An arginine on one strand of the target lies against three side chains of the starting binder, two of them acidic. The target is a single-stranded DNA-binding protein from Microbacterium, possibly just one domain, and the binder is a helical miniprotein of 66 residues. Both the structures and the effects of mutations are computed, not measured.

Target: MIDTVTVVGRVATEPTPGRTSAGVPVTNFRLASTHRRFDAASGSWVDAGTNWFSIAAFRQLAEHARASLRVGDSVIVSGRLRVRPWESNGKQGTSVDIDADTIGHDLRWGTTAYRPSARPSPAEAGESGDHTTADDEARDAWDQPVETEAA

Starting binder: SKPYSEETVMGLAILAIDYADENPDAKKARKLIEKVMKIMEPYLGNKNIRGLYRFLKRMKRELEKQ

Folding the sequences together gives this model.
């Protein structure tokens, strides 16, 4: 069973390139999804909070995200949700991660110019319809934190 | 001095961006952007806050053309 999610928000950090332990390209950035509620007293919308997501994109999507996304861009992300406990320096919390399957610009606020990708590499073509190798490695990293405290 | 965490400052920047995109009153949007940019200034050593600051600065210039 895989939990999938679709979120709309702003790119809040510079997309950072990297690689998994197996050498697979990854791009990471944080996404902020701000919610508003109607305040009947003021007759206007007010801030109801911000949800923060850690986005990871892999393989060709990583390269395209790195080339396409800038801080401040409004985007839609669809992917696989992971909720991970963390602990550091006596503090603890919860990380909300999305392993992205699809990323697009939110066209409510601007325009884009689409440039189709060149031919995929032979390694990428050999993994058509299956992106489990890099995702399995990201999922295995989940097992590293062993000391957590439930809220 | 830095009374807020960096995460709080980034959140304020995002709220200002969203407000400015959604609000037709350019004067109110510009005032909010200016207030948030002042809050951000002690934090510009952080590259992510600097990126959001540049985005807000561009929005402010666009709103001034109205």
């Amino acid at each position: 069973m895989i939990d999938t999610v679709t979120v709309v928000g702003r790119v809040a950090t510079e997309p950072t390139p990297g690689r998994t332990s197996a050498g697979v390209p990854v791009t990471n950035f944080r996404l902020a999804s701000t919610h508003r509620r109607f305040d009947a007293a003021s007759g206007s919308w007010v801030d109801a909070g911000t949800n923060w997501f850690s986005i990871a994109a892999f393989r060709q999507l990583a390269e395209h995200a790195r080339a396409s996304l800038r801080v401040g861009d409004s985007v839609i992300v669809s992917g696989r949700l992971r909720v991970r406990p963390w602990e550091s320096n006596g503090k603890q919390g919860t990380s909300v991660d999305i392993d992205a399957d699809t990323i697009g610009h939110d066209l409510r606020w601007g325009t884009t110019a689409y440039r189709p990708s060149a031919r995929p590499s032979p390694a990428e073509a050999g993994e058509s319809g299956d992106h489990t190798t890099a995702d399995d490695e990201a999922r295995d990293a989940w097992d590293q934190p062993v000391e957590t405290e439930a809220a | 001095s830095k009374p807020y965490s960096e995460e709080t400052v980034m959140g304020l920047a995002i709220l200002a961006i969203d407000y400015a995109d959604e609000n037709p009153d350019a004067k109110k949007a510009r005032k909010l952007i200016e207030k948030v940019m002042k809050i951000m200034e002690p934090y510009l050593g952080n590259k992510n806050i600097r990126g959001l600051y540049r985005f807000l600065k561009r929005m402010k210039r666009e709103l001034e053309k109205q």

That arginine is the target's Arg10, met by Ile17, Asp18 and Asp21 of binder helix 1, with Ile14 alongside making a further contact. Binder helix 3 rests on the target's loops. Each trial mutates the reference, the best binder so far.

## Trial 1: Leu15 and Glu22

In helix 1, Leu15, which lies against the target's Thr34 and Asp47, goes to Met. Glu22, which pairs with its Arg36 and touches Trp109, goes to Leu. The change seems to hurt predicted binding. The binder shifts, bringing Met15 onto the target's Trp45 and Ala48, while Leu22 keeps only Trp109. Either the shift or the lost salt bridge could be responsible.

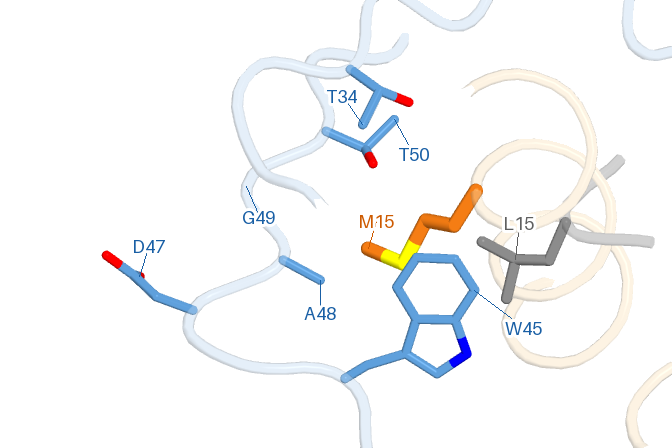
Leu15 to Met near the target's Thr34, Trp45, Asp47 and Ala48, with the old side chain gray, the new one orange and target residues blue. Each close-up shows one of several predicted models, with close polar atoms joined by dashes; the description keeps to bonds found in a majority of the models.

## Trial 2: Asp18 and Asn48

Asp18, salt-bridged to the target's Arg10, goes to Glu. Asn48 in helix 3, which touches the target's Thr13 and hydrogen-bonds to its Glu14 backbone, goes to Thr. In silico, the pair should lower affinity sharply. The binder moves, Glu18 pairs with Arg36 instead, and Thr48 loses the backbone bond. The longer acid may overshoot its original partner.

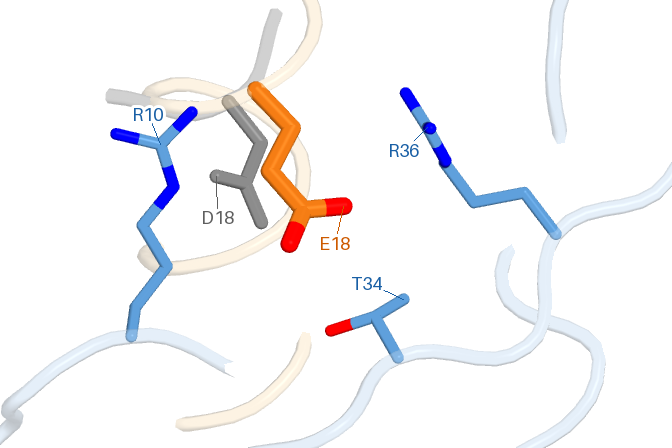
Asp18 to Glu beside the target's Arg10, Thr34 and Arg36.

## Trial 3: Tyr19 and Asp21

Tyr19, which grazes the target's Arg36, goes to Trp. Asp21, which pairs with its Arg10 and leans on Trp109, goes to Glu. With these mutations, the reference is expected to remain the better binder. Trp19 finds no stable partner and Glu21 keeps both contacts, so the contacts leave the loss largely unexplained.

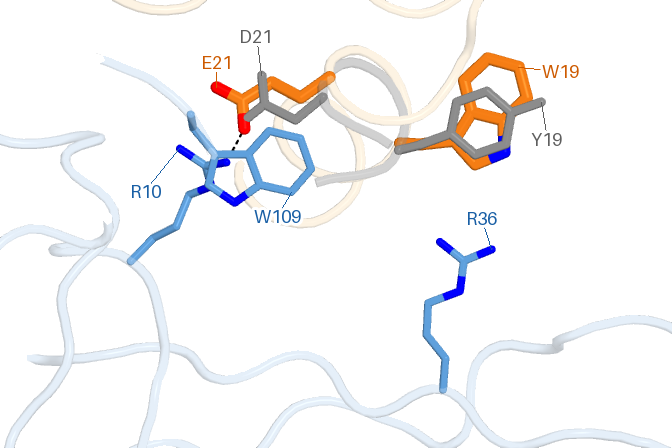
Tyr19 to Trp and Asp21 to Glu near the target's Arg10, Arg36 and Trp109.

## Trial 4: Met10 and Leu52

The binder's Met10, against the target's Trp52, goes to Leu, and its Leu52, against the target's Val71, goes to Trp. The model estimates that binding is greatly diminished. It cannot place the variant reliably. A branched leucine or a bulky indole may fit poorly, but their effects cannot be separated.

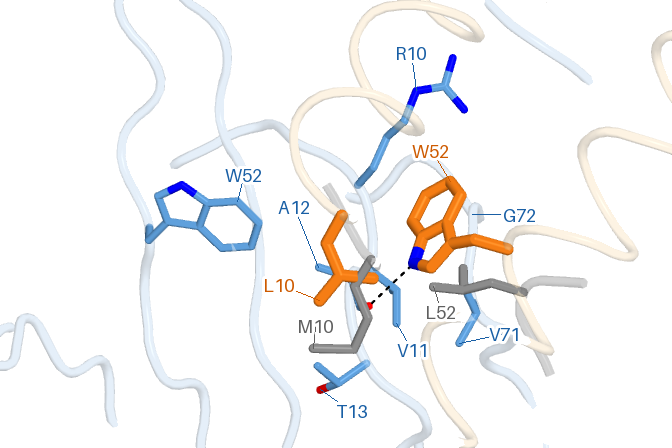
Met10 to Leu and Leu52 to Trp, with the target's Ala12, Trp52 and Val71.

## Trial 5: Leu15 and Leu32

Leu15, on the target's Thr34 and Asp47, goes to Gln, and Leu32 in helix 2, with no lasting target contact, goes to Arg. Relative to the reference, the predicted interaction is stronger, and both mutations are carried forward. Gln15 keeps the same neighbours, and Arg32 forms a salt bridge with Asp47. Arg32 also sits near the target's like-charged Arg36, whose bridge to Glu22 disappears. Polar side chains plausibly suit this polar patch, though neither is tested alone.

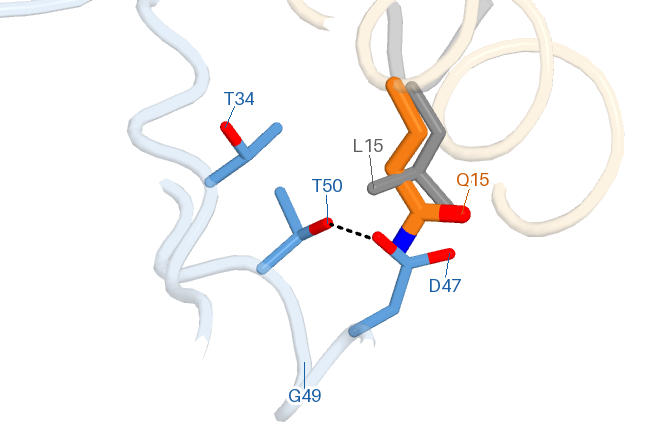
Leu15 to Gln beside the target's Thr34, Asp47 and Thr50.

## Trial 6: Ile14

Ile14, nestled among the target's Arg10, Ala12, Ala32 and Thr34, goes to Leu. The swap seems to hurt predicted binding badly. Leu14 leaves Ala32 and Thr34 for the target's Trp52, which loses its contacts with the binder's Glu7. Since the two residues are the same size, the branch position probably matters.

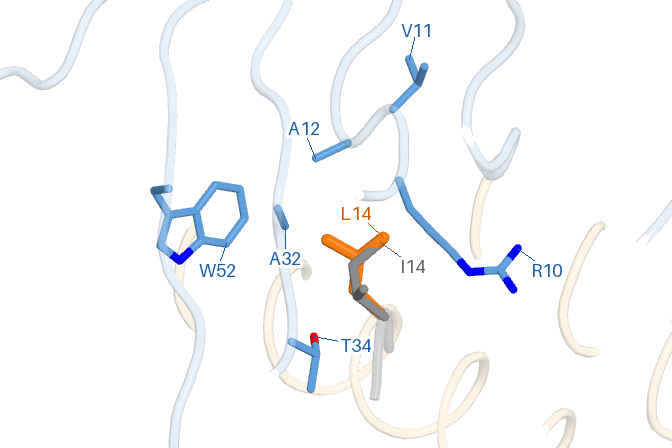
Ile14 to Leu among the target's Arg10, Ala12, Ala32, Thr34 and Trp52.

## Trial 7: Glu7

Glu7 in helix 1, which touches and hydrogen-bonds to the target's Trp52, goes to Tyr. In silico, this should reduce affinity. Tyr7 still touches Trp52 but bonds to the target's Arg30 instead. An acid may suit this spot beside an indole and an arginine better than a neutral ring does.

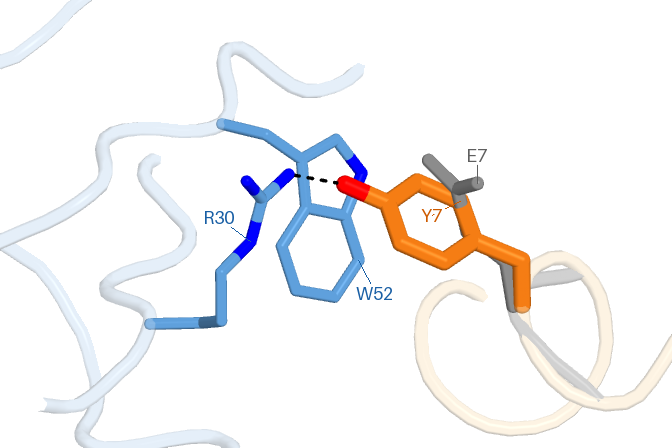
Glu7 to Tyr near the target's Arg30 and Trp52, with the old binder laid onto the new pose.

## Trial 8: Asp21 and Glu22

Asp21, on the target's Arg10 and Trp109, goes to Gln, and Glu22, now touching only Trp109, goes to Ser. The reference is predicted to stay the better binder. Gln21 trades the salt bridge for a hydrogen bond, and Ser22 hardly reaches Trp109. Lost charge and lost packing could both contribute.

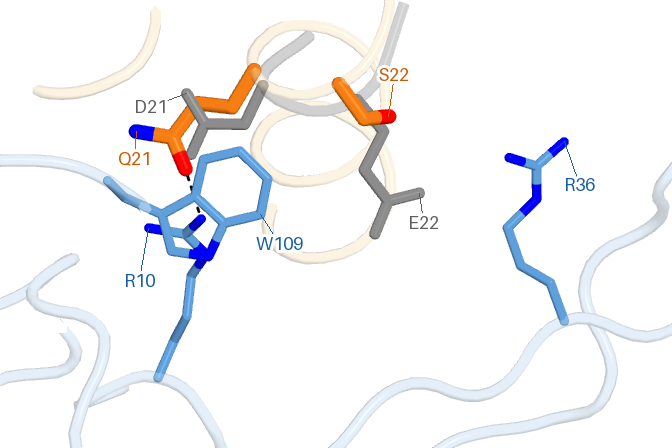
Asp21 to Gln and Glu22 to Ser near the target's Arg10, Arg36 and Trp109.

## Trial 9: Glu22 and Asn48

Glu22, on the target's Trp109, goes to Ser, and Asn48, on its Thr13 and Glu14 backbone, goes to His. The model estimates reduced binding. His48 preserves the asparagine's contacts, whereas Ser22 only brushes the target. That points to the serine, without proving it.

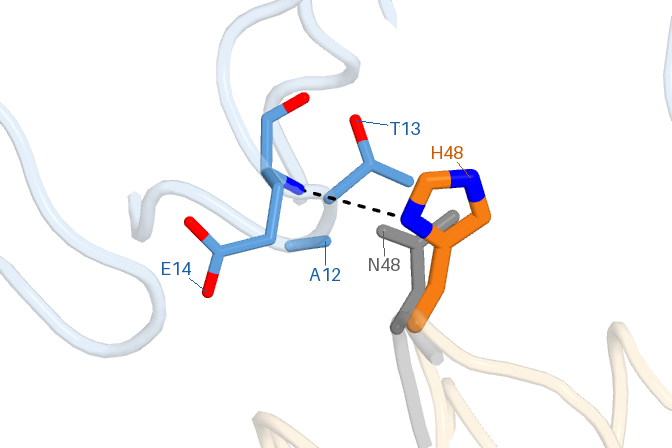
Asn48 to His beside the target's Ala12, Thr13 and Glu14.

## Trial 10: Gly11 and Gly51

Gly11 in helix 1, just within reach of the target's Thr50 and Trp52, goes to Glu. Gly51 in helix 3, grazing its Val71, goes to Ala. Compared with the reference, the modelled interaction is stronger, and both mutations are kept. Glu11 lies against Thr50 and Trp52 and hydrogen-bonds to the latter, Ala51 meets Val71, and the binder's Glu22 regains its bridge to Arg36. The new side chains probably fill gaps, and replacing glycines may also steady the helices.

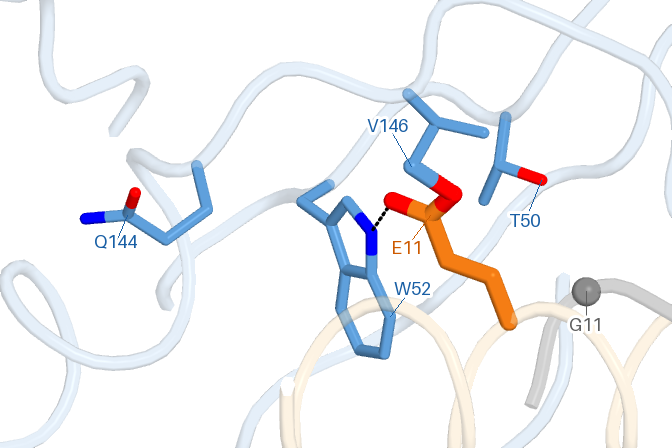
Gly11 to Glu beside the target's Thr50 and Trp52.

## Trial 11: Ile17

Ile17, which rests on the target's Arg10, goes to Ala. The change seems to help predicted binding, and it joins the reference. Ala17 still touches Arg10 and adds a hydrogen bond to it through the binder's backbone. The binder's Gln15 and Asp18 also settle on the target's Thr34, with Asp18 bonding to its backbone. Removing bulk likely lets the helix sit closer.

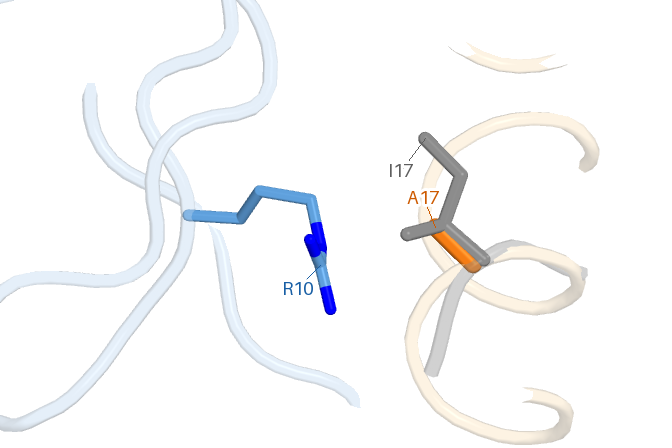
Ile17 to Ala beside the target's Arg10.

## Trial 12: Ile14 and Arg58

Ile14, on the target's Arg10, Ala12 and Ala32, goes to Val, and Arg58 in helix 3, skimming its Val71, goes to Lys. In silico, the pair should leave affinity about the same, so the reference stands. Val14 gives up Ala12 but holds Arg10 and Ala32, and Lys58 has no settled contact. Valine shares isoleucine's branching near the backbone, which may explain why it seems tolerated where leucine is not.

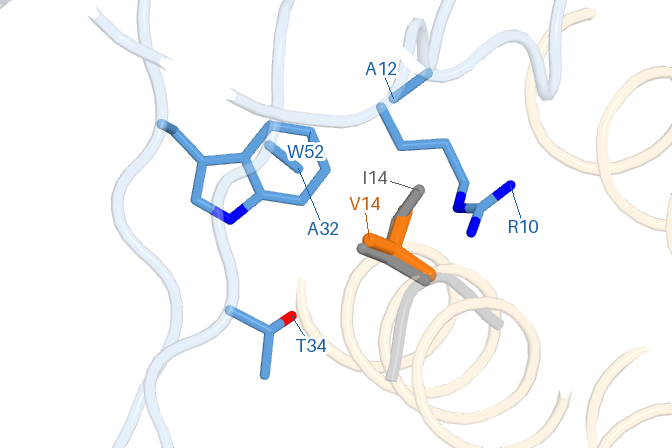
Ile14 to Val among the target's Arg10, Ala12 and Ala32.

## Trial 13: Asp21 and Glu22

Asp21 and Glu22, paired respectively with the target's Arg10 and Arg36 and both touching its Trp109, each go to Tyr. The reference is expected to outperform this variant. The rings lie against the same residues, and Tyr21 hydrogen-bonds to Arg10, but both salt bridges vanish. Aromatic packing apparently does not make up for them.

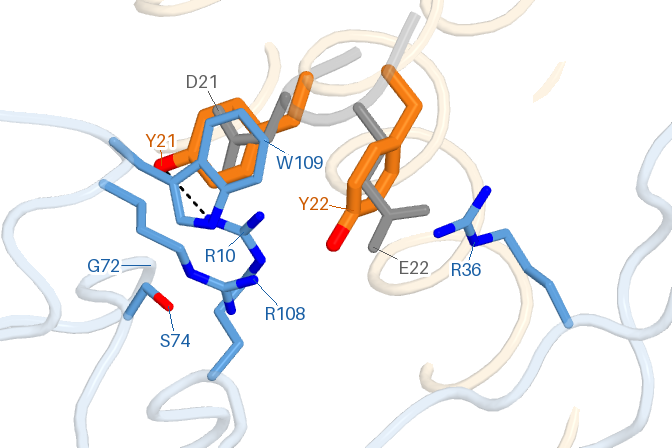
Asp21 to Tyr and Glu22 to Tyr near the target's Arg10, Arg36 and Trp109.

## Trial 14: Asp18 and Asn48

Asp18, which pairs with the target's Arg10 and hydrogen-bonds to Thr34 and its backbone, goes to His. Asn48, on the target's Thr13, goes to Ser. The model estimates that binding declines. His18 keeps the backbone bond but loses Arg10, and Ser48 scarcely meets the loop. Either loss could account for the result.

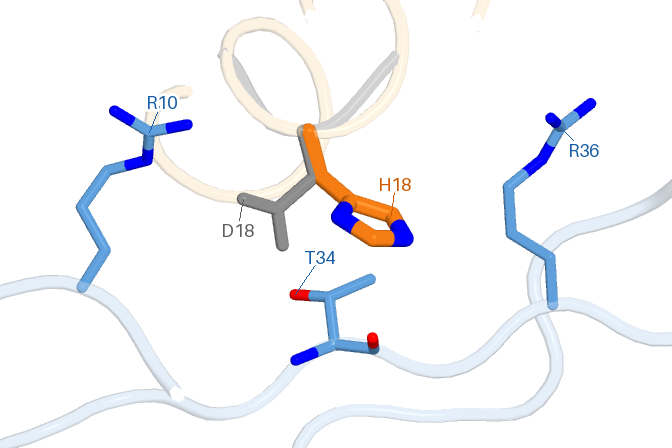
Asp18 to His near the target's Arg10, Thr34 and Arg36, with the old binder laid onto the new pose.

## Trial 15: Asp21

Asp21, on the target's Arg10 and Trp109, goes to Trp. Against the reference, the predicted interaction is far weaker. Trp21 touches both residues and the target's Ser74, but the salt bridge is gone, as is the bond from the binder's Asp18 to the Thr34 backbone. Bulk probably compounds the loss of charge.

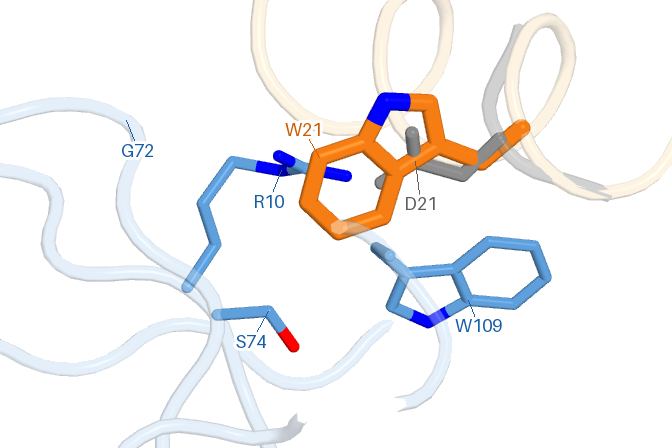
Asp21 to Trp among the target's Arg10, Ser74 and Trp109.

## Trial 16: Asp18 and Leu52

Asp18, bonded to the target's Arg10 and Thr34, goes to Leu, and Leu52, on its Val71, goes to Lys. The change seems to hurt predicted binding severely. No trustworthy arrangement of the complex emerges. A hydrocarbon now faces polar partners and a charge faces a valine, and either mismatch might be enough.

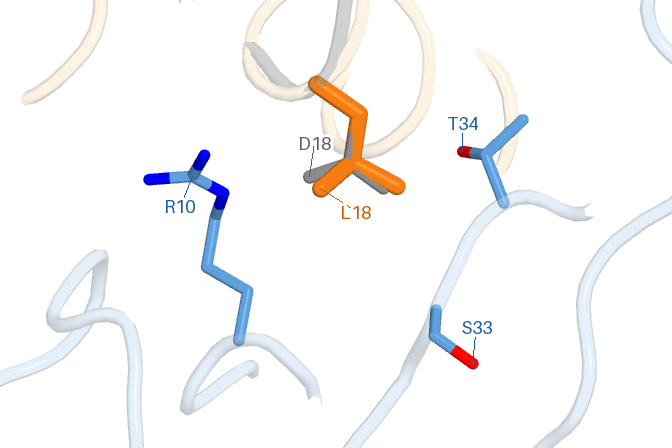
Asp18 to Leu near the target's Arg10, Ser33 and Thr34, with the variant laid onto the earlier design's pose.

## Trial 17: Asp21

Asp21, still on the target's Arg10 and Trp109, goes to Phe. In silico, this should lower affinity. Phe21 touches both but cannot form a salt bridge, and the binder's Gln15 and Asp18 lose their packing on the target's Thr34. Given the earlier glutamate variant, short length may matter here as well as charge.

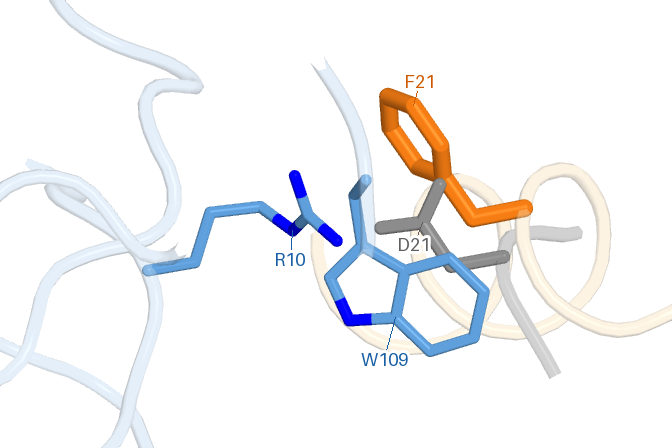
Asp21 to Phe beside the target's Arg10 and Trp109.

## The design and its target

The best design comes from trial 11 and carries Gly11 to Glu, Leu15 to Gln, Ile17 to Ala, Leu32 to Arg and Gly51 to Ala. It is predicted to bind far better than the start, with a confidently modelled interface.

Final binder: SKPYSEETVMELAIQAADYADENPDAKKARKRIEKVMKIMEPYLGNKNIRALYRFLKRMKRELEKQ

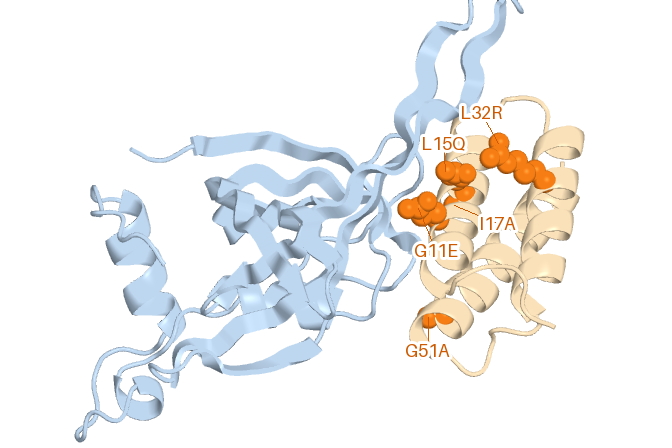
The whole final complex, with the target pale blue, the binder pale orange and side chains that differ from the start as orange spheres.

The predictions favor a binder built around the target's Arg10, with short acids at binder positions 18 and 21, a small side chain at 17, and isoleucine or perhaps valine at 14. They also favor keeping Glu7 near the target's Trp52.

Other preferences rest on paired mutations and are less certain. The binder's Met10 and Glu11 cover the target's Trp52, Gln15 meets Thr34 and Thr50, Arg32 pairs with Asp47, and Glu22 serves Arg36 and Trp109. In helix 3, Asn48 touches the target's Thr13, and the nonpolar Ala51 and Leu52 cover its Val71. Phe55, never varied, rests on the target's Arg10 and Gly72.

The predictions argue against leucine at binder position 14, tyrosine at 7 and aromatic rings at 21. More tentatively, they discourage replacing Asp18 or Glu22, or putting a bulky or charged residue in place of Leu52.